# Antibody Fv variants against a cupin domain-containing protein from Actinomycetota

Target sequence: MSPVVPIAARRRHETPAGVMTTLASPTLGATTRLSLWEVAMAAGASGPLHTIDSEQIWTLFEGEIAITVGERREVLRPGDTLAVAGGVGRQVQATTDARLLVCGNGDAVASVPGQPTPLGTPPWIA

Starting Fv, with the heavy and light chains each numbered sequentially: VH: EVQLQQSGAELVRPGALVKLSCKASGFTLYLLPIHWVKQRPEQGLEWIGWILRQKGKLIYDPRFRGKASITADTSSNTAYLQLSSLTSEDAAVYYCATPIFFFDTPFSYWGQGTTLTVSA VL: DIQMTQSPSSLFASLGGKVTITCKASQDLDSSLAWFQHKPGKGPRLLIHYAYKLQPGIPSRFSGSGSGRDYSFSISNLEPEDIATYYCLQVEDPFTFGGGTKLEIK

A model of the two together, with the target as the first chain:
């Protein structure tokens, strides 16, 4: 079975914070561990404060975002890449229309910082 | 549309066993923690426990260990709460609940509740 | 096990008025606390999480505040639809509901 995921097969989820598009995951393209998805955010959009229980890599293609990781605020410009450790709180704010690529574990579980009960695995990651 | 649909009212005898169901629609139950909550008229709400099927995690409040058994069936997209050795203390309304995917909130969706009556 | 003491157990208030409900925890929650509205025949409805963050679609006349062990929930400009039982929930370790407050409007 070909592992190629054509553009027409991509899975999209619209959220208040932005549009999440799965490029590959355990349920899309039969990866064993990794998921890759695109995040598109409109200028002024803000994602929720959350944690992910495993590492993620964030690469910005278009626009500008600020990401708060723990107590630090990082500004990403096109071409910048940031690794975000598992378990650390993060929140993304788009200062312009922005598009970014995120890679992480396909079984990643999201949580609210300081709360023991998880939110589960986001459908664009699974 | 996201919904949690619970099974209908149950009337049972003391010492019996009952299994309550909570069917999810509009999302895949496998990916989200499913919680169970007990409500007695004079006692308010008590959290029982949760299951996250994807990670094989199952947590109970200590007061419900040995009383409650939480399971989930991915093929039917349904979670279950089994209660054993029923007494009048178990007569209550039982709710299932789950968070919303937008990272905003725990306990965003609730079932309508199932009333359990234990007759003498 | 974190104990939650919610006060008062019941309230009577006038339309257009304001009420305040409190929850006291047996230990510091670091704002890991939520407020719920519960009406008969329906599941509870989340109003506020993280002590003060209002859920989307919830009117701004609902508010929450507090820190540490002491938290408050207020409803201003009371409307008939606000008749319900209200609960706090600590989500720090792992979950404990307050005893509830039954609100009646005269």
């Amino acid at each position: 079975m070909s592992p190629v995921v054509p553009i027409a097969a991509r899975r999209r989820h619209e959220t208040p914070a932005g549009v999440m598009t799965t490029l590959a995951s355990p349920t899309l393209g039969a990866t064993t561990r990794l998921s890759l998805w695109e995040v598109a955010m409109a200028a002024g959009a803000s994602g929720p404060l959350h944690t992910i229980d495993s590492e993620q890599i964030w690469t910005l293609f278009e626009g500008e975002i600020a990401i708060t990781v723990g107590e630090r605020r990082e500004v990403l410009r096109p071409g910048d890449t940031l690794a975000v450790a598992g378990g650390v709180g993060r929140q993304v704010q788009a200062t312009t229309d922005a598009r970014l690529l995120v890679c992480g574990n396909g079984d990643a579980v999201a949580s609210v910082p300081g709360q023991p009960t998880p939110l589960g695995t986001p459908p664009w990651i699974a | 549309e996201v919904q949690l649909q619970q099974s209908g009212a149950e009337l049972v005898r003391p010492g019996a066993l009952v299994k309550l169901s909570c069917k999810a629609s509009g999302f895949t139950l496998y990916l989200l923690p499913i919680h169970w909550v007990k409500q007695r008229p004079e006692q308010g709400l008590e959290w029982i426990g949760w299951i996250l099927r994807q990670k094989g995690k199952l947590i109970y409040d200590p007061r419900f260990r040995g009383k409650a058994s939480i399971t989930a069936d991915t093929s039917s997209n349904t979670a279950y709460l089994q209660l054993s050795s029923l007494t009048s203390e178990d007569a209550a309304v039982y709710y299932c609940a789950t968070p919303i995917f937008f990272f905003d909130t725990p306990f965003s969706y609730w079932g309508q509740g199932t009333t359990l009556t234990v007759s003498a | 096990d974190i104990q939650m003491t919610q006060s008062p157990s019941s309230l009577f208030a006038s339309l257009g008025g304001k009420v305040t409900i409190t929850c006291k925890a047996s230990q510091d929650l670091d704002s890991s606390l939520a407020w719920f509205q519960h009406k008969p025949g329906k599941g509870p409805r989340l109003l506020i999480h993280y002590a003060y963050k209002l859920q989307p679609g919830i009117p701004s006349r609902f508010s929450g505040s507090g820190s540490g062990r002491d938290y408050s929930f207020s409803i201003s400009n009371l409307e008939p639809e606000d008749i319900a039982t209200y609960y706090c929930l600590q989500v720090e370790d792992p979950f404990t509901f307050g005893g509830g407050t039954k609100l009646e409007i005269k």

All structures here are models, so every effect on binding is a prediction rather than a measurement.

## Heavy-chain CDR-H2

A substitution is made in the binder: heavy-chain K55R. The predicted outcome for binding is an improvement. The starting design has no reliable placement on the target, whereas Arg55 forms salt bridges with target Asp53 and Asp107, hydrogen-bonds to the Asp107 backbone and rests against Val109. Lysine carries the same charge, so the gain probably comes from arginine's broad guanidinium group, which can engage several acceptors at once. This variant becomes the incumbent, the best design so far.

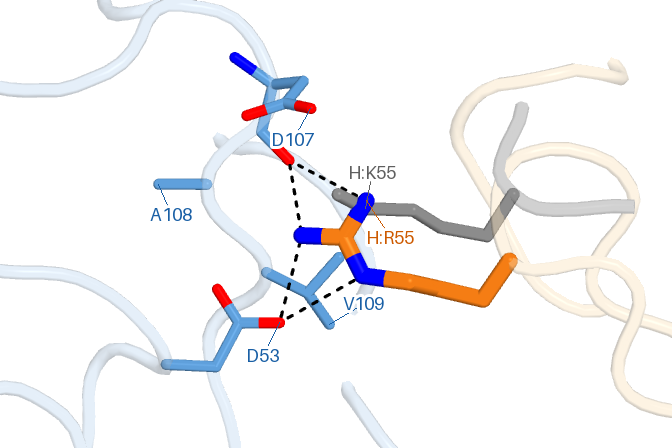
Heavy-chain K55R with target Asp53, Asp107 and Val109; in close-ups the old side chain is gray, the new one orange and the target blue. Dashes in these pictures mark polar contacts in a single prediction; the discussion ignores those that don't recur across predictions.

## The heavy-chain loops and their light-chain neighbors

Heavy-chain D104F with light-chain F95M probably leaves modeled binding about as tight as before. Asp104 only grazes target Val112 and Leu119, while Phe104 lies against Pro48, His50 and Leu119. Met95 keeps the old ring's contact with target Thr117 but loses Pro116. Gains and losses may cancel, and the incumbent stays.

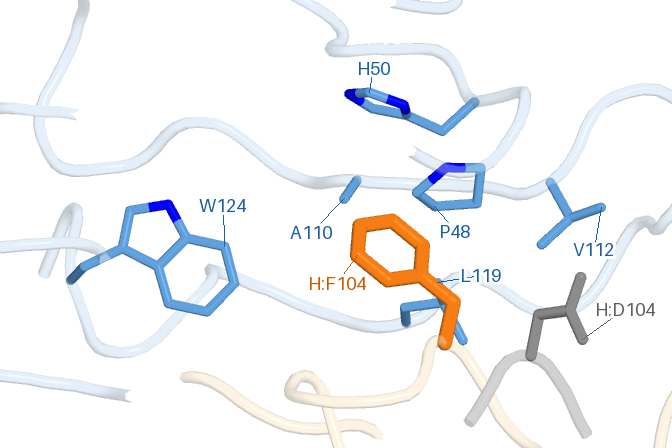
Heavy-chain D104F with target Pro48, His50 and Leu119.

In the heavy-chain L31G and L32R variant, predicted recognition is poorer. Leu31 lies against target Thr121, their backbones hydrogen-bonded, and Leu32 brushes Leu119 and Gly120. The variant has no dependable pose. Glycine may loosen CDR-H1, or arginine may be ill-suited to this uncharged stretch.

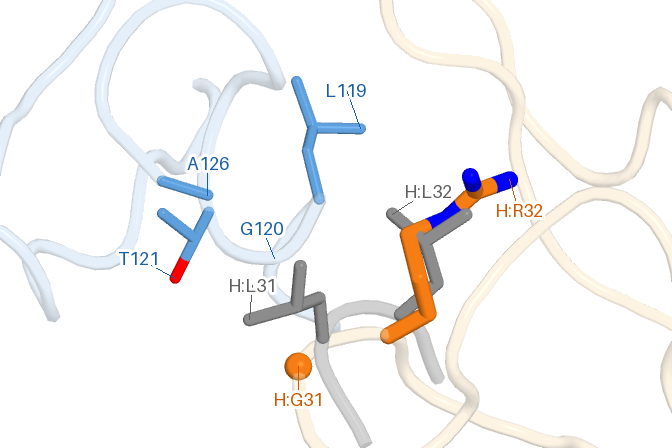
Heavy-chain L31G and L32R with target Leu119, Gly120 and Thr121.

Heavy-chain P99I is paired with light-chain S32E, and the predicted outcome is a steep decline. Pro99 and Ser32 only skim target Pro118 and Gln115, respectively, yet the variant cannot be placed with confidence. Such light contacts do not explain so large a loss.

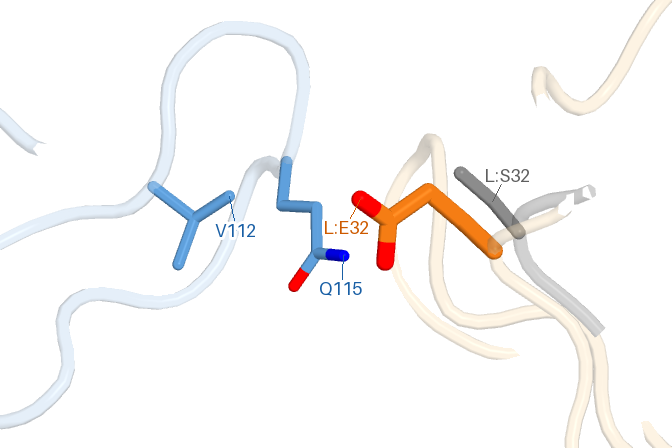
Light-chain S32E, laid onto the earlier design's pose, with target Val112 and Gln115.

Heavy-chain L52V with F102W is expected to leave the binder holding the target far less tightly. In the incumbent, Leu52 meets target Val109 and Pro118, and Phe102 meets Thr15 and Trp124. No reliable pose survives. Valine may reach too little or tryptophan take up too much room.

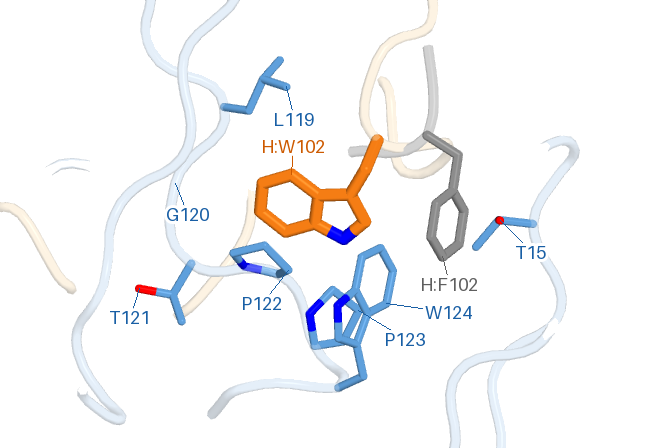
Heavy-chain F102W with target Thr15 and Trp124.

In the heavy-chain P99Y variant, modeled recognition is poorer. Proline's faint contact with target Pro118 gives way to an uncertain pose. As this substitution stands alone, it suggests that the base of CDR-H3 needs proline's compactness or its backbone restraint.

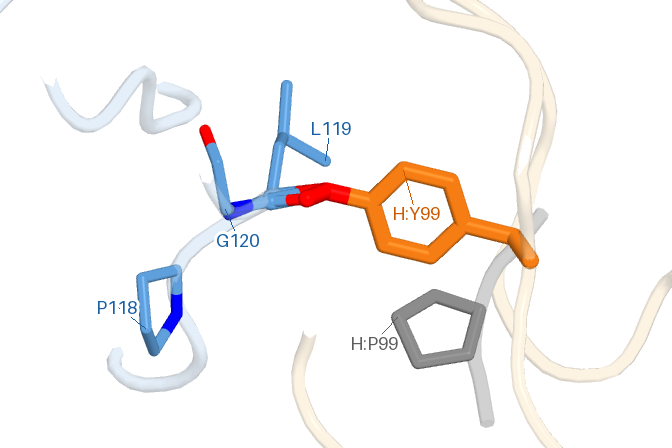
Heavy-chain P99Y with target Pro118, Leu119 and Gly120.

Heavy-chain L52Y and F102L are introduced together, and the computed outcome is a large decline. The same contacts with target Val109, Pro118, Thr15 and Trp124 are at stake, and the pose again becomes unreliable. A tyrosine hydroxyl could be awkward against nonpolar Val109 and Pro118, but neither substitution is tested alone.

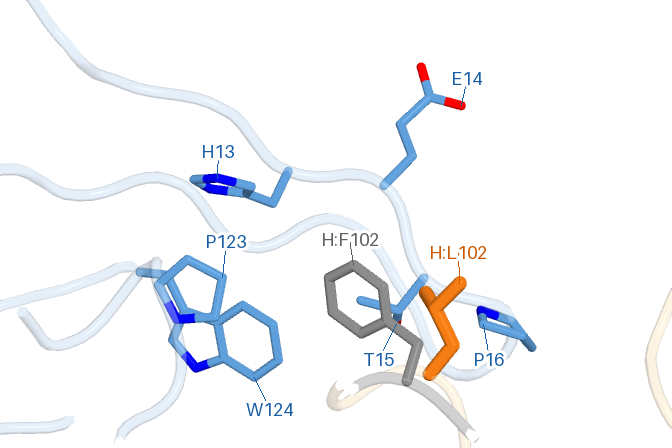
Heavy-chain F102L with target Thr15, Pro16 and Trp124.

Heavy-chain L32W probably leaves modeled binding much weaker. Leucine merely brushes target Leu119 and Gly120, and with tryptophan no placement is convincing. Taken with the arginine variant, this suggests little room for a larger side chain. The K55R design remains the incumbent.

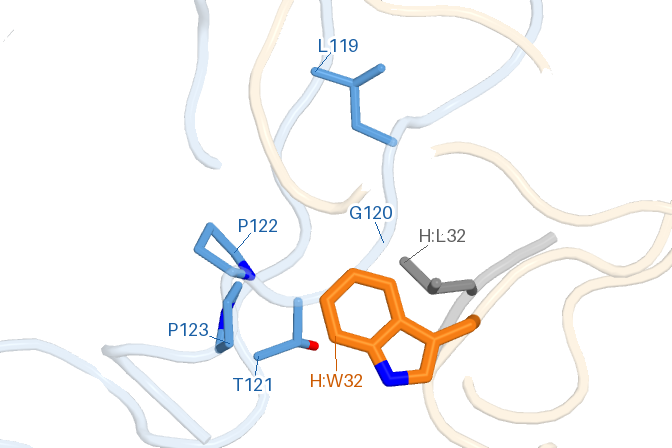
Heavy-chain L32W with target Leu119, Gly120 and Thr121.

## CDR-L3 and CDR-H3

In the light-chain F95L variant, predicted recognition is better. Phenylalanine presses against target Pro116 and Thr117, whereas leucine just reaches Thr117. Elsewhere, light-chain Asp93 gains contact with target Pro116, heavy-chain Leu32 settles against Gly120, and heavy-chain Gln54 hydrogen-bonds to the Asp107 backbone. Removing the ring may let these neighbors seat better, although the earlier methionine, paired with D104F, brings no net gain. F95L is carried forward.

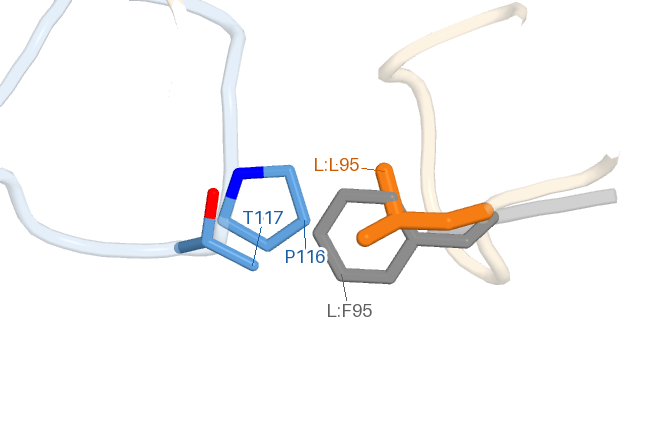
Light-chain F95L with target Pro116 and Thr117.

Heavy-chain F102D is combined with light-chain E92K, and the predicted outcome is an improvement. Asp102 gives up the ring's contacts with target Thr15 and Trp124 and finds no stable partner. Lys92, like the glutamate, only skims target Gly114 and Pro116, and light-chain Asp93 loses Pro116. The contacts do not explain the gain, though Phe102 is evidently dispensable here. Both substitutions join the incumbent.

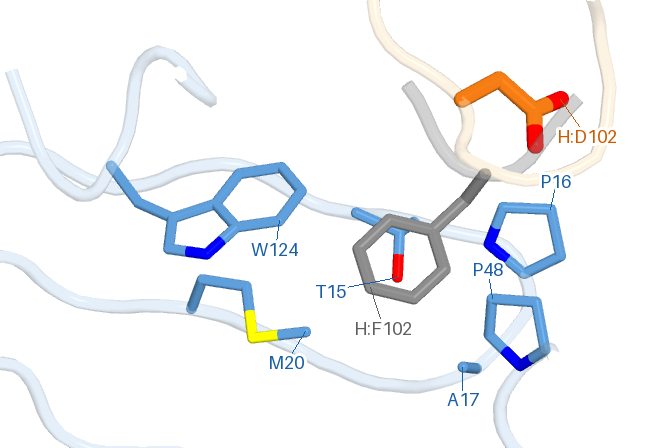
Heavy-chain F102D with target Thr15, Pro16 and Trp124.

Heavy-chain T105S is expected to leave binding about as tight. Threonine hardly reaches target Leu119 and serine makes no lasting contact, so the methyl group appears to matter little. The incumbent is unchanged.

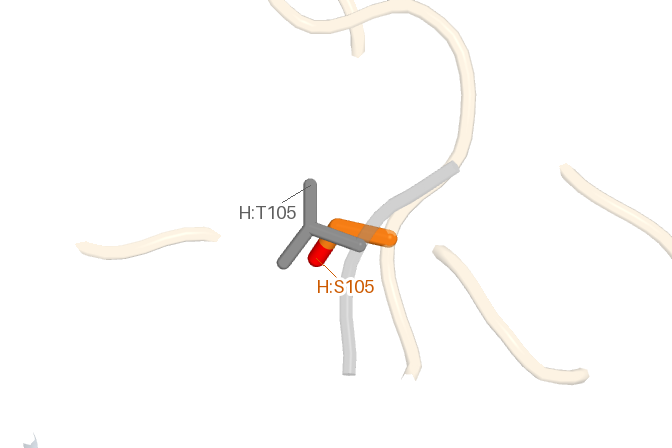
Heavy-chain T105S, with no target residue near enough to draw.

## Around the target's Gln115–Trp124 stretch

In the heavy-chain P33L variant, predicted recognition is essentially intact. Proline lies against target Pro118 and Leu119, while leucine shifts to Thr117 and Pro118. On the heavy chain, Trp50 gains a hydrogen bond to target Thr117 and Phe27 reaches Pro123 and Ala126. However, His35 loses target Thr117, Leu52 loses Pro118, and Gln54 loses its bond to Asp107. The trade looks even, and the incumbent stands.

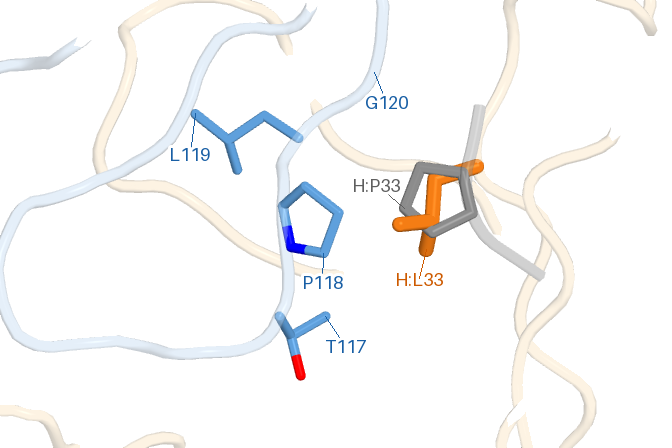
Heavy-chain P33L with target Thr117, Pro118 and Leu119.

Heavy-chain F101L is made alongside light-chain V91L, and the modeled outcome is an improvement. Phe101 spans target Leu119 through Pro123, whereas Leu101 only grazes Pro123 and Trp124. Position 91 stays against target Gln115, which gains a hydrogen bond from light-chain His49. Heavy-chain Leu31 and Asp104 pick up target Ala126 and Pro48, respectively. The exchange may let the whole interface settle, and both substitutions are kept.

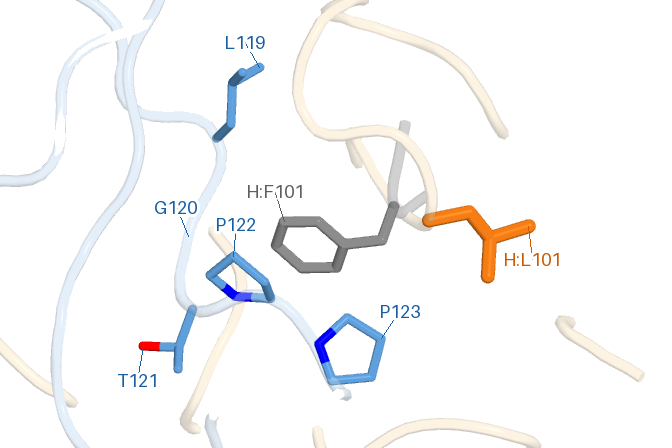
Heavy-chain F101L with target Leu119 through Pro123.

Heavy-chain P33V probably leaves the binder gripping the modeled target more tightly. Valine keeps proline's contacts with target Pro118 and Leu119 and adds a backbone-to-backbone hydrogen bond with Leu119. Heavy-chain Trp50 also bonds to target Thr117, although heavy-chain Leu32, His35 and Leu52 lose Gly120, Thr117 and Pro118, respectively. Unlike proline, valine has a backbone NH to donate. So does leucine, which made no such bond, so valine's compact shape likely matters too. This is the new incumbent.

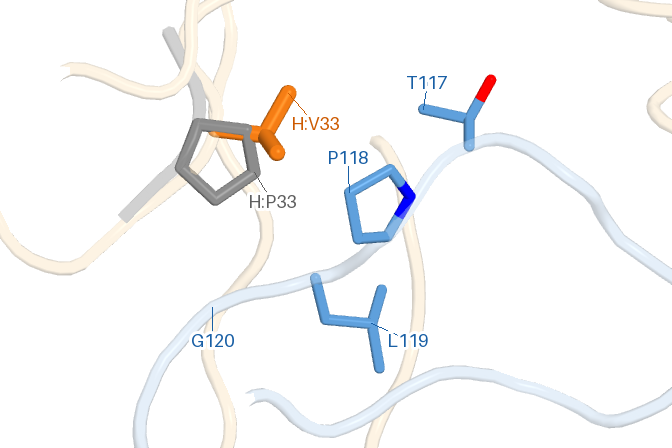
Heavy-chain P33V with target Thr117, Pro118 and Leu119.

In the variant with heavy-chain P99A and light-chain L91Q, predicted recognition is poorer. Alanine only brushes target Leu119, which proline now contacts firmly, while Gln91 stays against Gln115. Light-chain His49 loses target Val112 and its bond to Gln115, and heavy-chain Leu101 loses Pro123, though heavy-chain Asp102 gains Pro16. Either substitution could be responsible, but every replacement of Pro99 has accompanied a decline. Neither is kept.

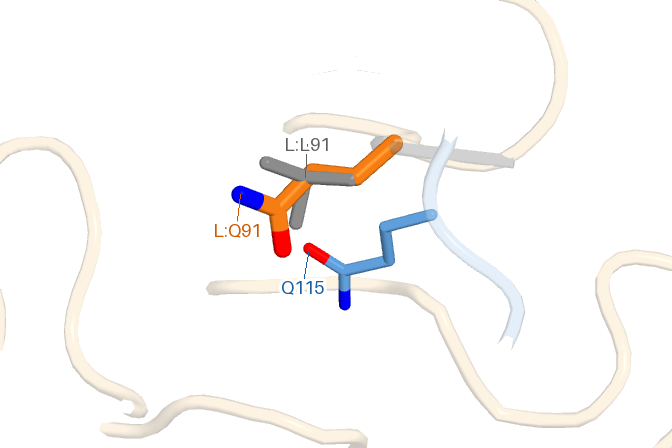
Light-chain L91Q with target Gln115.

The heavy chain receives L31Y, L52F, F103D and D104F together, and the predicted outcome is an improvement. Tyr31 preserves leucine's backbone bond to target Thr121 and its contacts with Thr121 and Ala126. Phe52 extends from target Val109 to Pro118 and Gly120. Asp103, like the phenylalanine it replaces, hardly reaches Pro48. Phe104 expands aspartate's contact with target Pro48 to include His50, Ala110, Leu119, Pro122 and Trp124, and heavy-chain Asp102 gains Thr15. Wider nonpolar burial is a plausible cause, but no single substitution can take credit, and D104F gave no net gain in its earlier pairing. All are kept.

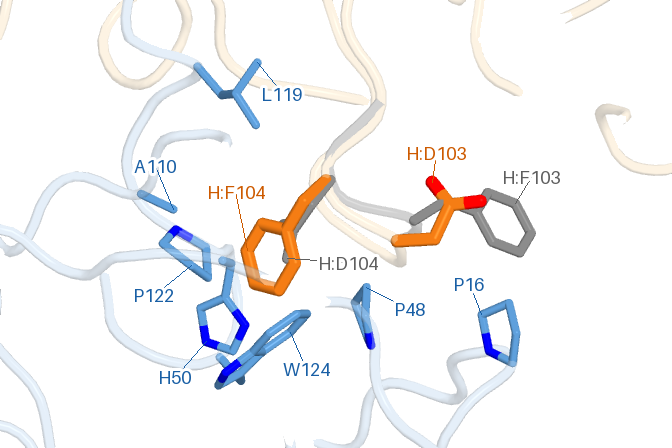
Heavy-chain D104F and F103D with target Pro48, His50, Ala110, Leu119, Pro122 and Trp124.

## What the target wants from a binder

The last variant is the best overall, with a confidently modeled interface and far better predicted binding than the start. It carries heavy-chain L31Y, P33V, L52F, K55R, F101L, F102D, F103D and D104F, and light-chain V91L, E92K and F95L.

Final Fv: VH: EVQLQQSGAELVRPGALVKLSCKASGFTLYYLVIHWVKQRPEQGLEWIGWIFRQRGKLIYDPRFRGKASITADTSSNTAYLQLSSLTSEDAAVYYCATPILDDFTPFSYWGQGTTLTVSA VL: DIQMTQSPSSLFASLGGKVTITCKASQDLDSSLAWFQHKPGKGPRLLIHYAYKLQPGIPSRFSGSGSGRDYSFSISNLEPEDIATYYCLQLKDPLTFGGGTKLEIK

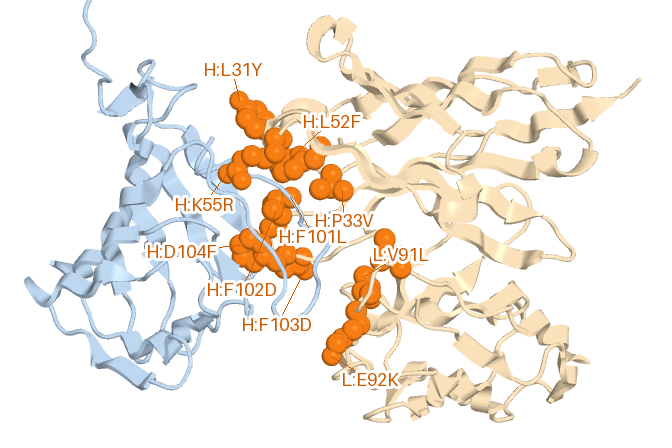
The final complex, with the target pale blue, the binder pale orange and side chains that differ from the start as orange spheres.

The predictions favor arginine at heavy-chain 55, which in the final model pairs with target Asp53 and bonds to the Asp107 backbone. They also favor a close fit along the target's proline-rich loop. On the heavy chain, Tyr31 and compact Val33 make backbone bonds to target Thr121 and Leu119, while Trp50 and Gln54 bond to Thr117 and Thr121. Heavy-chain Pro99, Leu101 and Pro106 surround target Leu119, and the rings of Phe52 and Phe104 cover nonpolar surfaces, though their separate contributions are unknown.

On the light chain, the models favor leucine over phenylalanine at 95. Polar Ser32 and His49 hydrogen-bond to target Gln115, Leu91 rests against it, and Tyr50 covers target Val112.

The predictions argue against bulk at heavy-chain 32 and against replacing heavy-chain Pro99. Valine or tyrosine at heavy-chain 52 and glutamate at light-chain 32 are suspect, though seen only in combinations. More contact from a single residue is no sure guide, since several favored variants trade a well-connected phenylalanine for a smaller side chain.